# Mutating a minibinder against a DUF2203 family protein

The starting design was a 72-residue helical minibinder that lay with its second and third helices against a DUF2203 family protein from Actinomycetota.

Target sequence: MSEEEEKPIRHFSAEEANALLPSVAPLVEELRDAHALMEERQDEVTESIPTNGGGAVHREFREATSRAAKALGGLEELGLVVRDPSSGLVDFPAVREGQEVFLCWRLGEPSVAWFHPPETGFAGREPL

Starting binder sequence: MYEDYAKQFKEFFEELKKKGIPPGERASEVWIGMAKLAEKAEKSLDEDEADKILFELWKEFKEFRKELEEKQ

This is the structural model for those sequences.
Amino acid sequence: MSEEEEKPIRHFSAEEANALLPSVAPLVEELRDAHALMEERQDEVTESIPTNGGGAVHREFREATSRAAKALGGLEELGLVVRDPSSGLVDFPAVREGQEVFLCWRLGEPSVAWFHPPETGFAGREPL
Amino acid sequence: MYEDYAKQFKEFFEELKKKGIPPGERASEVWIGMAKLAEKAEKSLDEDEADKILFELWKEFKEFRKELEEKQ
Repeated sequence: MSEEEEKPIRHFSAEEANALLPSVAPLVEELRDAHALMEERQDEVTESIPTNGGGAVHREFREATSRAAKALGGLEELGLVVRDPSSGLVDFPAVREGQEVFLCWRLGEPSVAWFHPPETGFAGREPL
Repeated sequence: MYEDYAKQFKEFFEELKKKGIPPGERASEVWIGMAKLAEKAEKSLDEDEADKILFELWKEFKEFRKELEEKQ
């Protein structure tokens, strides 16, 4: 018998989301960097024989995996949804005019300035 | 222990297929789940066993990603 997880979705105002960016941006940057390192090493890791604890490349990949998982966990603890690790795209759940939406932010953008309904994603985002 | 993680990996892929996640987002979702599963294995196993699981998991992810990209 498994227990149900009943964690309410945290909803953000644009002001709250922007206030969190100093905490969010470093985690997103770390996730993007760890993802890039893992992508760079993926062929080497998947083509070498893992013997005797592997070599430096396997250790680097393991460390990058740990960094990525840590950053993912930190973002999820803050209530964010990670959409694309490679570009650093995250969504903040929000309510706008009585409707569930996402406030959208991508690494490198100066502020949280966009939103989209759940069904359109990043491609359908509109200015706040 | 190794077989347990390989089974969890296969189950994770099947769940993503059932969710109907849009193709453009499936690769990111698979990668995120893979990273979490791989870290779990790393914390639970010694370096040799963790490296073997990482090798196999990411090898299968690489093949799965090719399928997703070819079906676009």

All complexes described here were modeled, so the binding outcomes are predictions rather than measurements.

On the second helix, binder W31 nestled among target L31, H35, M38, A68 and P85, while binder I32 rested on target L72, V82 and P85. On the third, binder W58 covered target M38 and F61. Salt bridges surrounded this largely nonpolar center: binder E42, E47 and D51 all paired with target R62, and binder K36, K62 and R65 with target E76, D43 and E39, respectively.

Each candidate carried mutations in the binder and was compared with the working design, the best one up to that point.

## D48Y and K62T

As a result of D48Y and K62T, predicted affinity for the target was lost. Binder D48 had touched target N52 and hydrogen-bonded to the backbone of target G53, while binder K62 had paired with target D43. The candidate could not be placed reliably on the target, so its contacts were unknown. Either lost polar interaction could have mattered, and the starting design was kept.

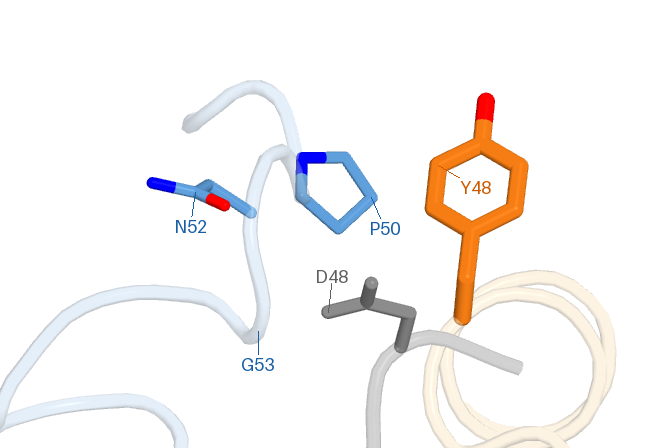
D48Y overlaid on the earlier pose near target P50, N52 and G53, with the old side chain gray, the new one orange and target residues blue. In every panel, a dashed line is a polar contact in that particular model; the discussion ignores those that don't recur across predictions.

## E42D and K62E

The E42D and K62E candidate, set against the working design, was a weaker binder in the prediction. It too lacked a dependable pose. Aspartate shortened the binder side chain that had reached target R62, and glutamate reversed the charge facing target D43. Repulsion was a plausible cause, although the two mutations were not separated.

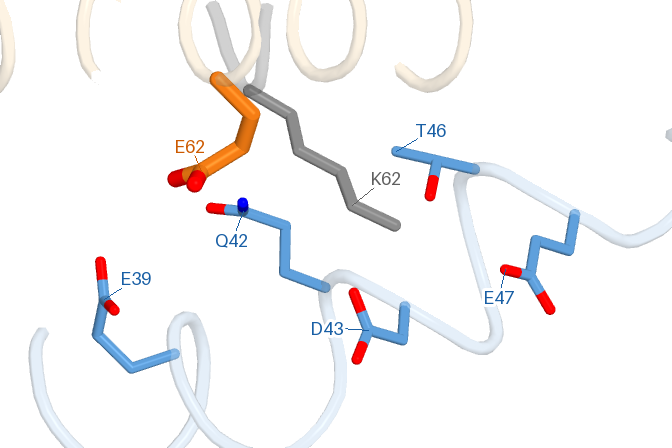
K62E overlaid on the earlier pose near target Q42, D43 and T46.

## E42I

With E42I, the binder's predicted hold on the target became far tighter. Glutamate had formed a salt bridge with target R62, whereas isoleucine lay against both R62 and T65 of the target. Elsewhere, binder E39 gained a hydrogen bond to target S66, and binder L54 reached target F61.

Arginine has a hydrocarbon stem beneath its charged tip. With binder E47 and D51 available to balance the charge, covering that stem was probably worth more than another acid. This candidate became the working design.

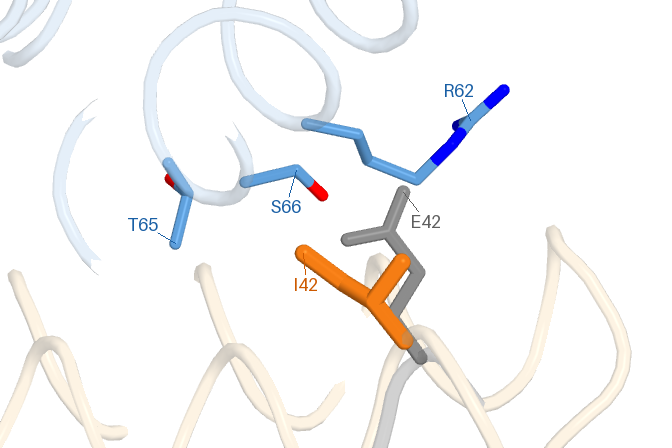
E42I beside target R62, T65 and S66.

## G20D and F55Q

The G20D and F55Q candidate was predicted to bind more tightly than the working design. Binder position 20, in a loop, made no lasting target contact with either residue. Binder F55 had rested on target T46 and I49; Q55 lay against target V45 and T46 and hydrogen-bonded to the V45 backbone. An amide can satisfy an exposed backbone group as a phenyl ring cannot, which may explain the gain, though G20D could also have contributed. Both mutations were carried forward.

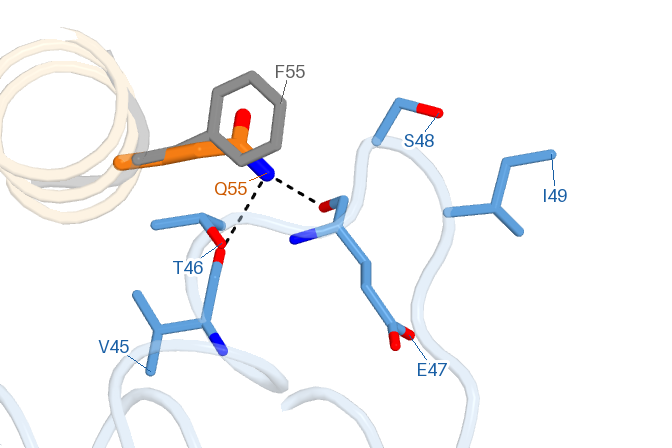
F55Q beside target V45, T46 and I49.

## D51H

In terms of predicted binding, D51H made the binder inferior to the working design. Aspartate had touched target H58 and paired with target R62. Histidine hydrogen-bonded to H58 and reached target P50, but gave up the salt bridge, and binder E47 no longer lay against R62. The new contacts apparently did not repay the loss of negative charge beside the arginine.

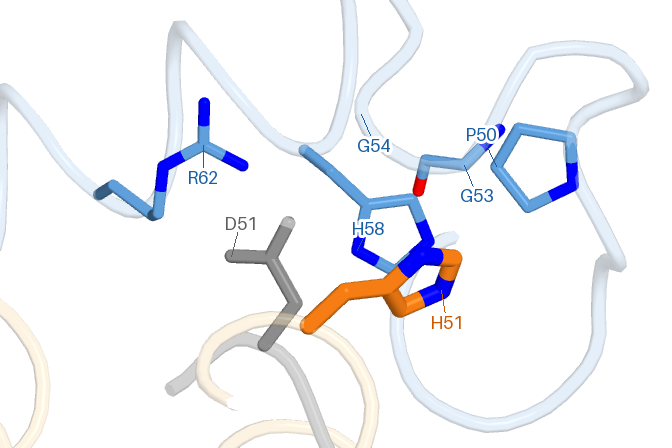
D51H among target P50, H58 and R62.

## A35V and W58F

As a result of A35V and W58F, predicted affinity was essentially neither gained nor lost. Binder A35 had only grazed the target, whereas valine reached target M38, A68, A69 and L72. Binder F58 kept the tryptophan's partners, target M38, Q42 and F61. Both mutations may have been neutral, or better filling at one site may have offset a smaller ring at the other. Neither was adopted at this step.

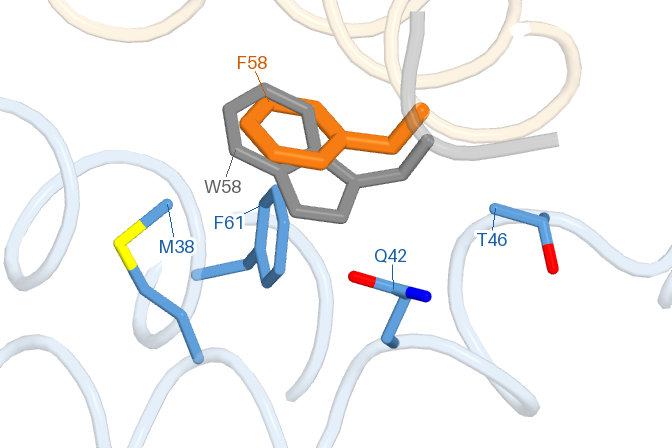
W58F beside target M38, Q42 and F61.

## R65K

The R65K candidate, set against the working design, was a roughly equivalent binder in the model. Arginine had formed a salt bridge with target E39, which lysine scarcely reached. That particular pairing therefore seemed to add little, as is common for exposed charges that water can satisfy. Binder R65 stayed.

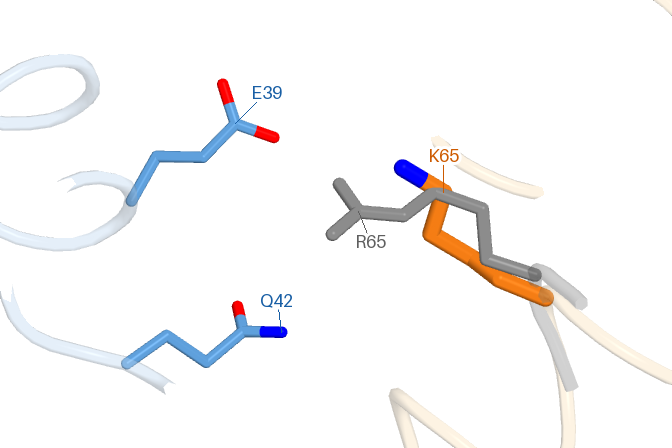
R65K near target E39 and Q42.

## Q55D

With Q55D, the computed hold on the target became looser. Glutamine had lain against target V45 and T46 and bonded to the V45 backbone. Aspartate instead hydrogen-bonded to target H58, and binder K62 lost its packing on target T46. Being shorter and unable to donate a hydrogen bond, aspartate was probably a poor partner for the backbone carbonyls there.

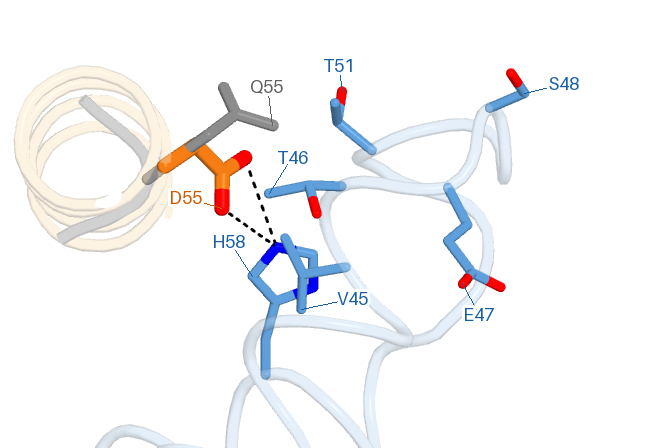
Q55D near target V45, T46 and H58.

## Y5F and E39S

The Y5F and E39S candidate was expected to bind about as tightly as the working design. Binder position 5, on the first helix, had no persistent target contact before or after. Binder E39 had hydrogen-bonded to target S66 and rested on target A69, while serine merely brushed target T65 and A69. The glutamate's contacts appeared dispensable, unless Y5F masked their loss. The working design was unchanged.

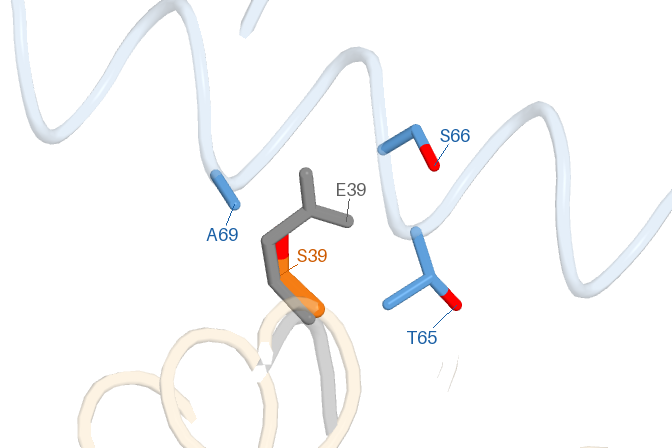
E39S beside target T65, S66 and A69.

## A35D and W58E

In terms of modeled binding, A35D and W58E left the binder inferior to the working design. The pose shifted, with binder D35 pairing with target R62 and binder E58 with target R41. Glutamate still touched target F61 but lost the tryptophan's contacts with target M38 and Q42, and binder W31 and I32 both left target P85. Burying a charge is costly, so the binder plausibly moved to find partners for its new acids at the expense of nonpolar packing.

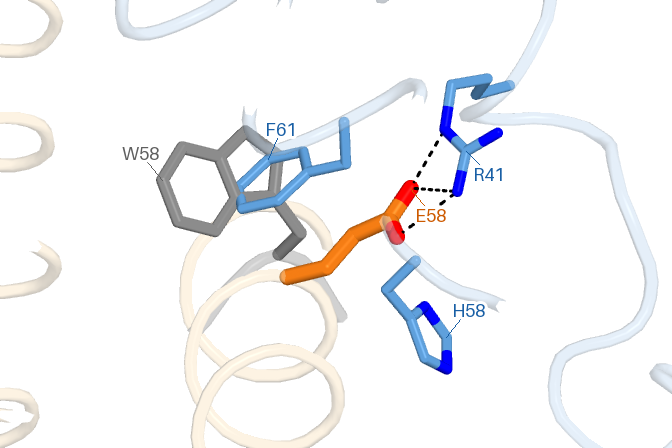
W58E near target R41, H58 and F61, with the old binder overlaid on the new pose.

## A35V and K40R

As a result of A35V and K40R, predicted affinity was gained. Valine again filled space that alanine had hardly used, against target A68, A69 and L72, this time with binder W58 intact. Binder K40 had touched target M1, whereas R40 had no stable partner. Elsewhere, binder E25 gained a salt bridge with target R83, and binder I32 lost contact with target P85.

Better nonpolar filling was an attractive explanation, but valine was never tested alone and could not be given sole credit. Both mutations entered the working design.

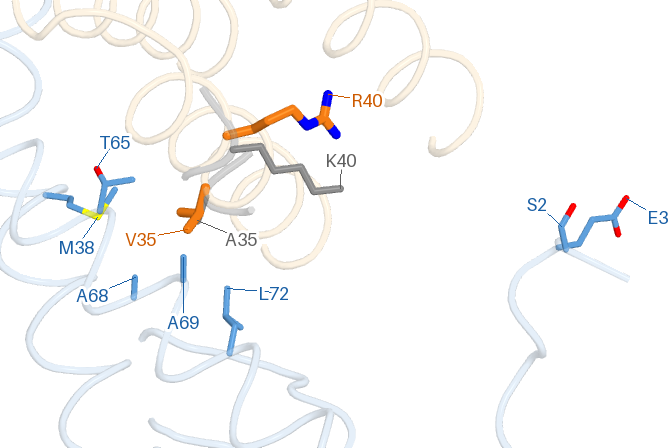
A35V and K40R, shown with target S2, E3, A68, A69 and L72.

## G24K

The G24K candidate, set against the working design, was predicted to be a weaker binder. Glycine had made no regular target contact, and lysine only skimmed target D84. Meanwhile, binder E25 lost its salt bridge with target R83, and binder R65 lost a hydrogen bond to target Q42. The added positive charge may have disturbed the neighboring E25 pairing while offering little in return.

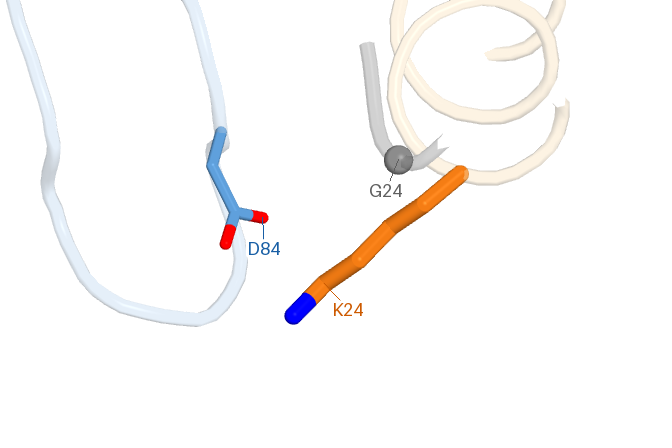
G24K near target D84.

## E39Q and W58F

With E39Q and W58F, the modeled hold on the target loosened. Binder Q39 preserved the contacts with target S66 and A69, including the hydrogen bond, and binder F58 still met target M38, Q42 and F61. These local contacts did not explain the decline. Farther off, binder D51 packed less closely on target R62, and binder R65 lost its bond to target Q42. A cost from the smaller ring would fit both W58F candidates, but was not isolated.

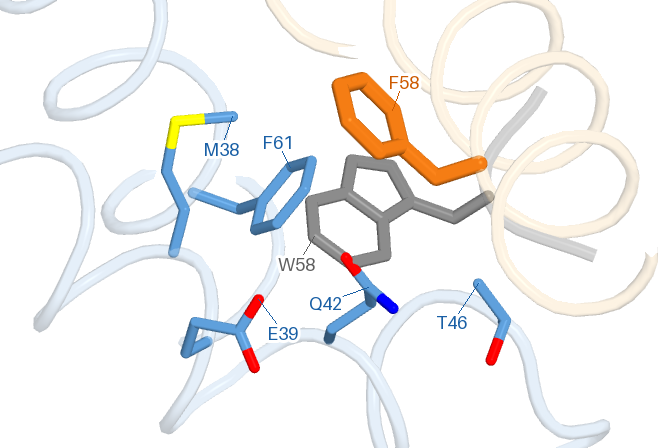
W58F among target M38, Q42 and F61.

## S28N and A38G

The S28N and A38G candidate was expected to bind less tightly than the working design. Binder N28 kept serine's hydrogen bond to the backbone of target R83 and added contacts with target D84 and P85, but the salt bridge between binder E25 and target R83 disappeared. Binder position 38 barely reached target T65 with either residue. Asparagine may have crowded its site, or the flexibility of glycine may have weakened the helix.

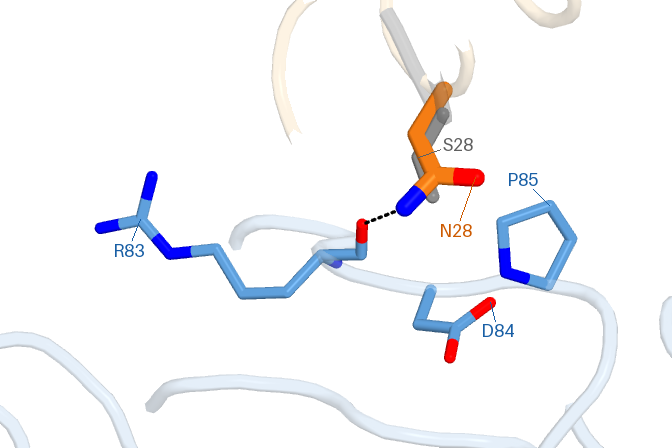
S28N beside target R83, D84 and P85.

## D51T and F61W

In terms of computed binding, D51T and F61W made the binder inferior to the working design. Binder T51 hydrogen-bonded to target R62 and the backbone of target G53, but could not retain aspartate's salt bridge. Binder F61 had only grazed target E39; W61 hydrogen-bonded to target Q42, while binder R65 lost its own bond to that residue. The result agreed with D51H in suggesting a need for charge at position 51, although the tryptophan could have shared the blame.

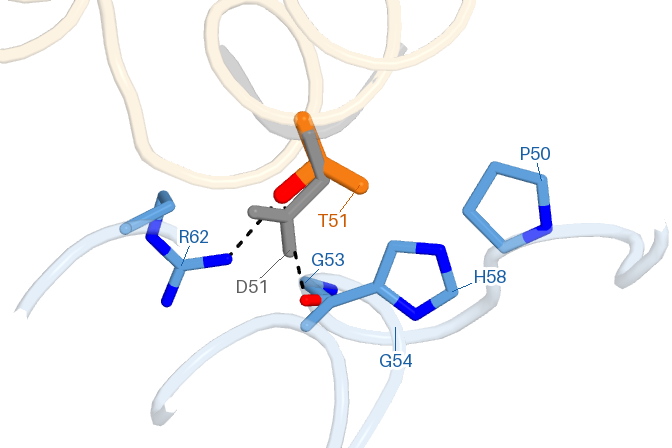
D51T among target P50, G53, H58 and R62.

## E39N

As a result of E39N, predicted affinity stayed about level. Asparagine kept the contact with target A69 but lost glutamate's packing and hydrogen bond with target S66. This single mutation supported the earlier hint from E39S that the binder depended little on that bond. Glutamate was retained.

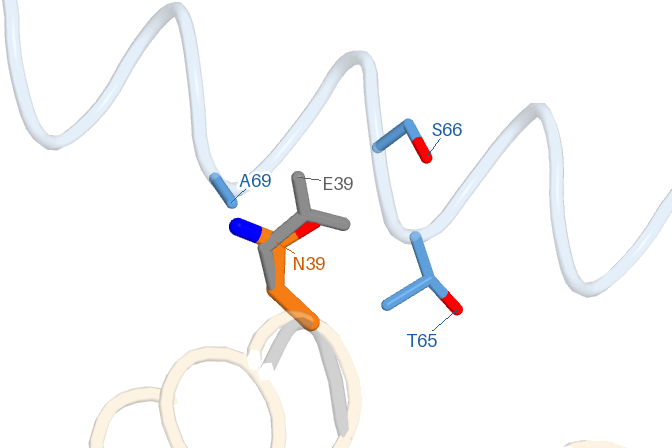
E39N beside target T65, S66 and A69.

## G24K and S28N

The G24K and S28N candidate, set against the working design, was a weaker binder in the prediction. Unlike glycine, binder K24 formed a salt bridge with target D84. Binder N28 kept the bond to the target R83 backbone and again touched target D84 and P85. Yet binder E25 lost target R83, as in every candidate carrying either mutation, and binder R65 lost its bond to target Q42. The new salt bridge apparently could not compensate.

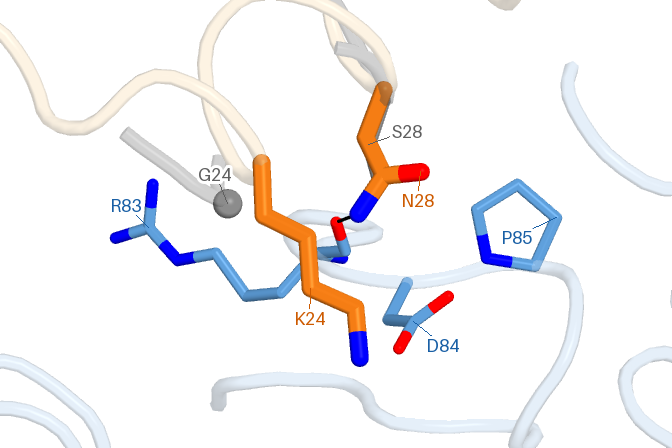
S28N and G24K near target R83, D84 and P85.

## The overall best design

The best design arose from the A35V and K40R candidate and also carried G20D, E42I and F55Q. It had a confidently modeled interface and was predicted to bind far better than the starting design.

Final binder sequence: MYEDYAKQFKEFFEELKKKDIPPGERASEVWIGMVKLAERAIKSLDEDEADKILQELWKEFKEFRKELEEKQ

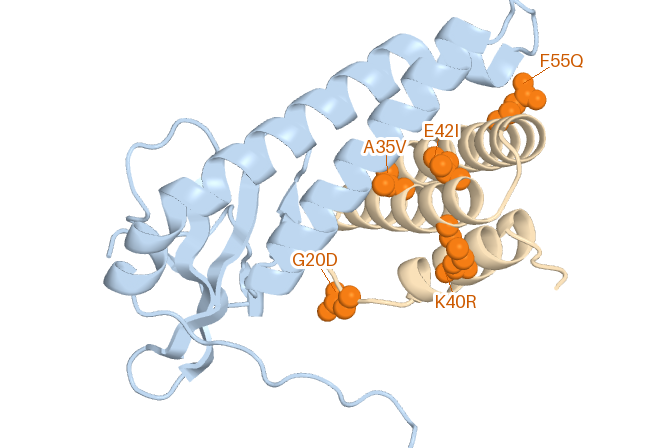
The whole final complex, with the target pale blue, the binder pale orange and side chains that differ from the start as orange spheres.

## What the target wants from a binder

The predictions favored a nonpolar center, with binder W31 and W58 around target M38, and binder I32 and V35 against target L72. W31 and I32 were never varied, so only their contacts argued for them. At target R62, the models favored a division of labor: a branched hydrophobic residue at binder position 42 to pack against it, and an acid at 51, alongside E47, to meet its charge.

Toward the edges, the predictions favored glutamine at binder position 55 for the backbone of target V45 and T46, and retention of binder G24 and S28, with E25 paired to target R83. Binder K62, facing target D43, seemed worth keeping, though it was never mutated alone. Binder positions 39 and 65 tolerated asparagine and lysine, respectively.

The predictions disfavored acids placed together at binder positions 35 and 58, aspartate at 55, lysine at 24 and loss of the charge at 51. A new hydrogen bond or salt bridge was no guarantee of better predicted binding when it displaced an existing interaction.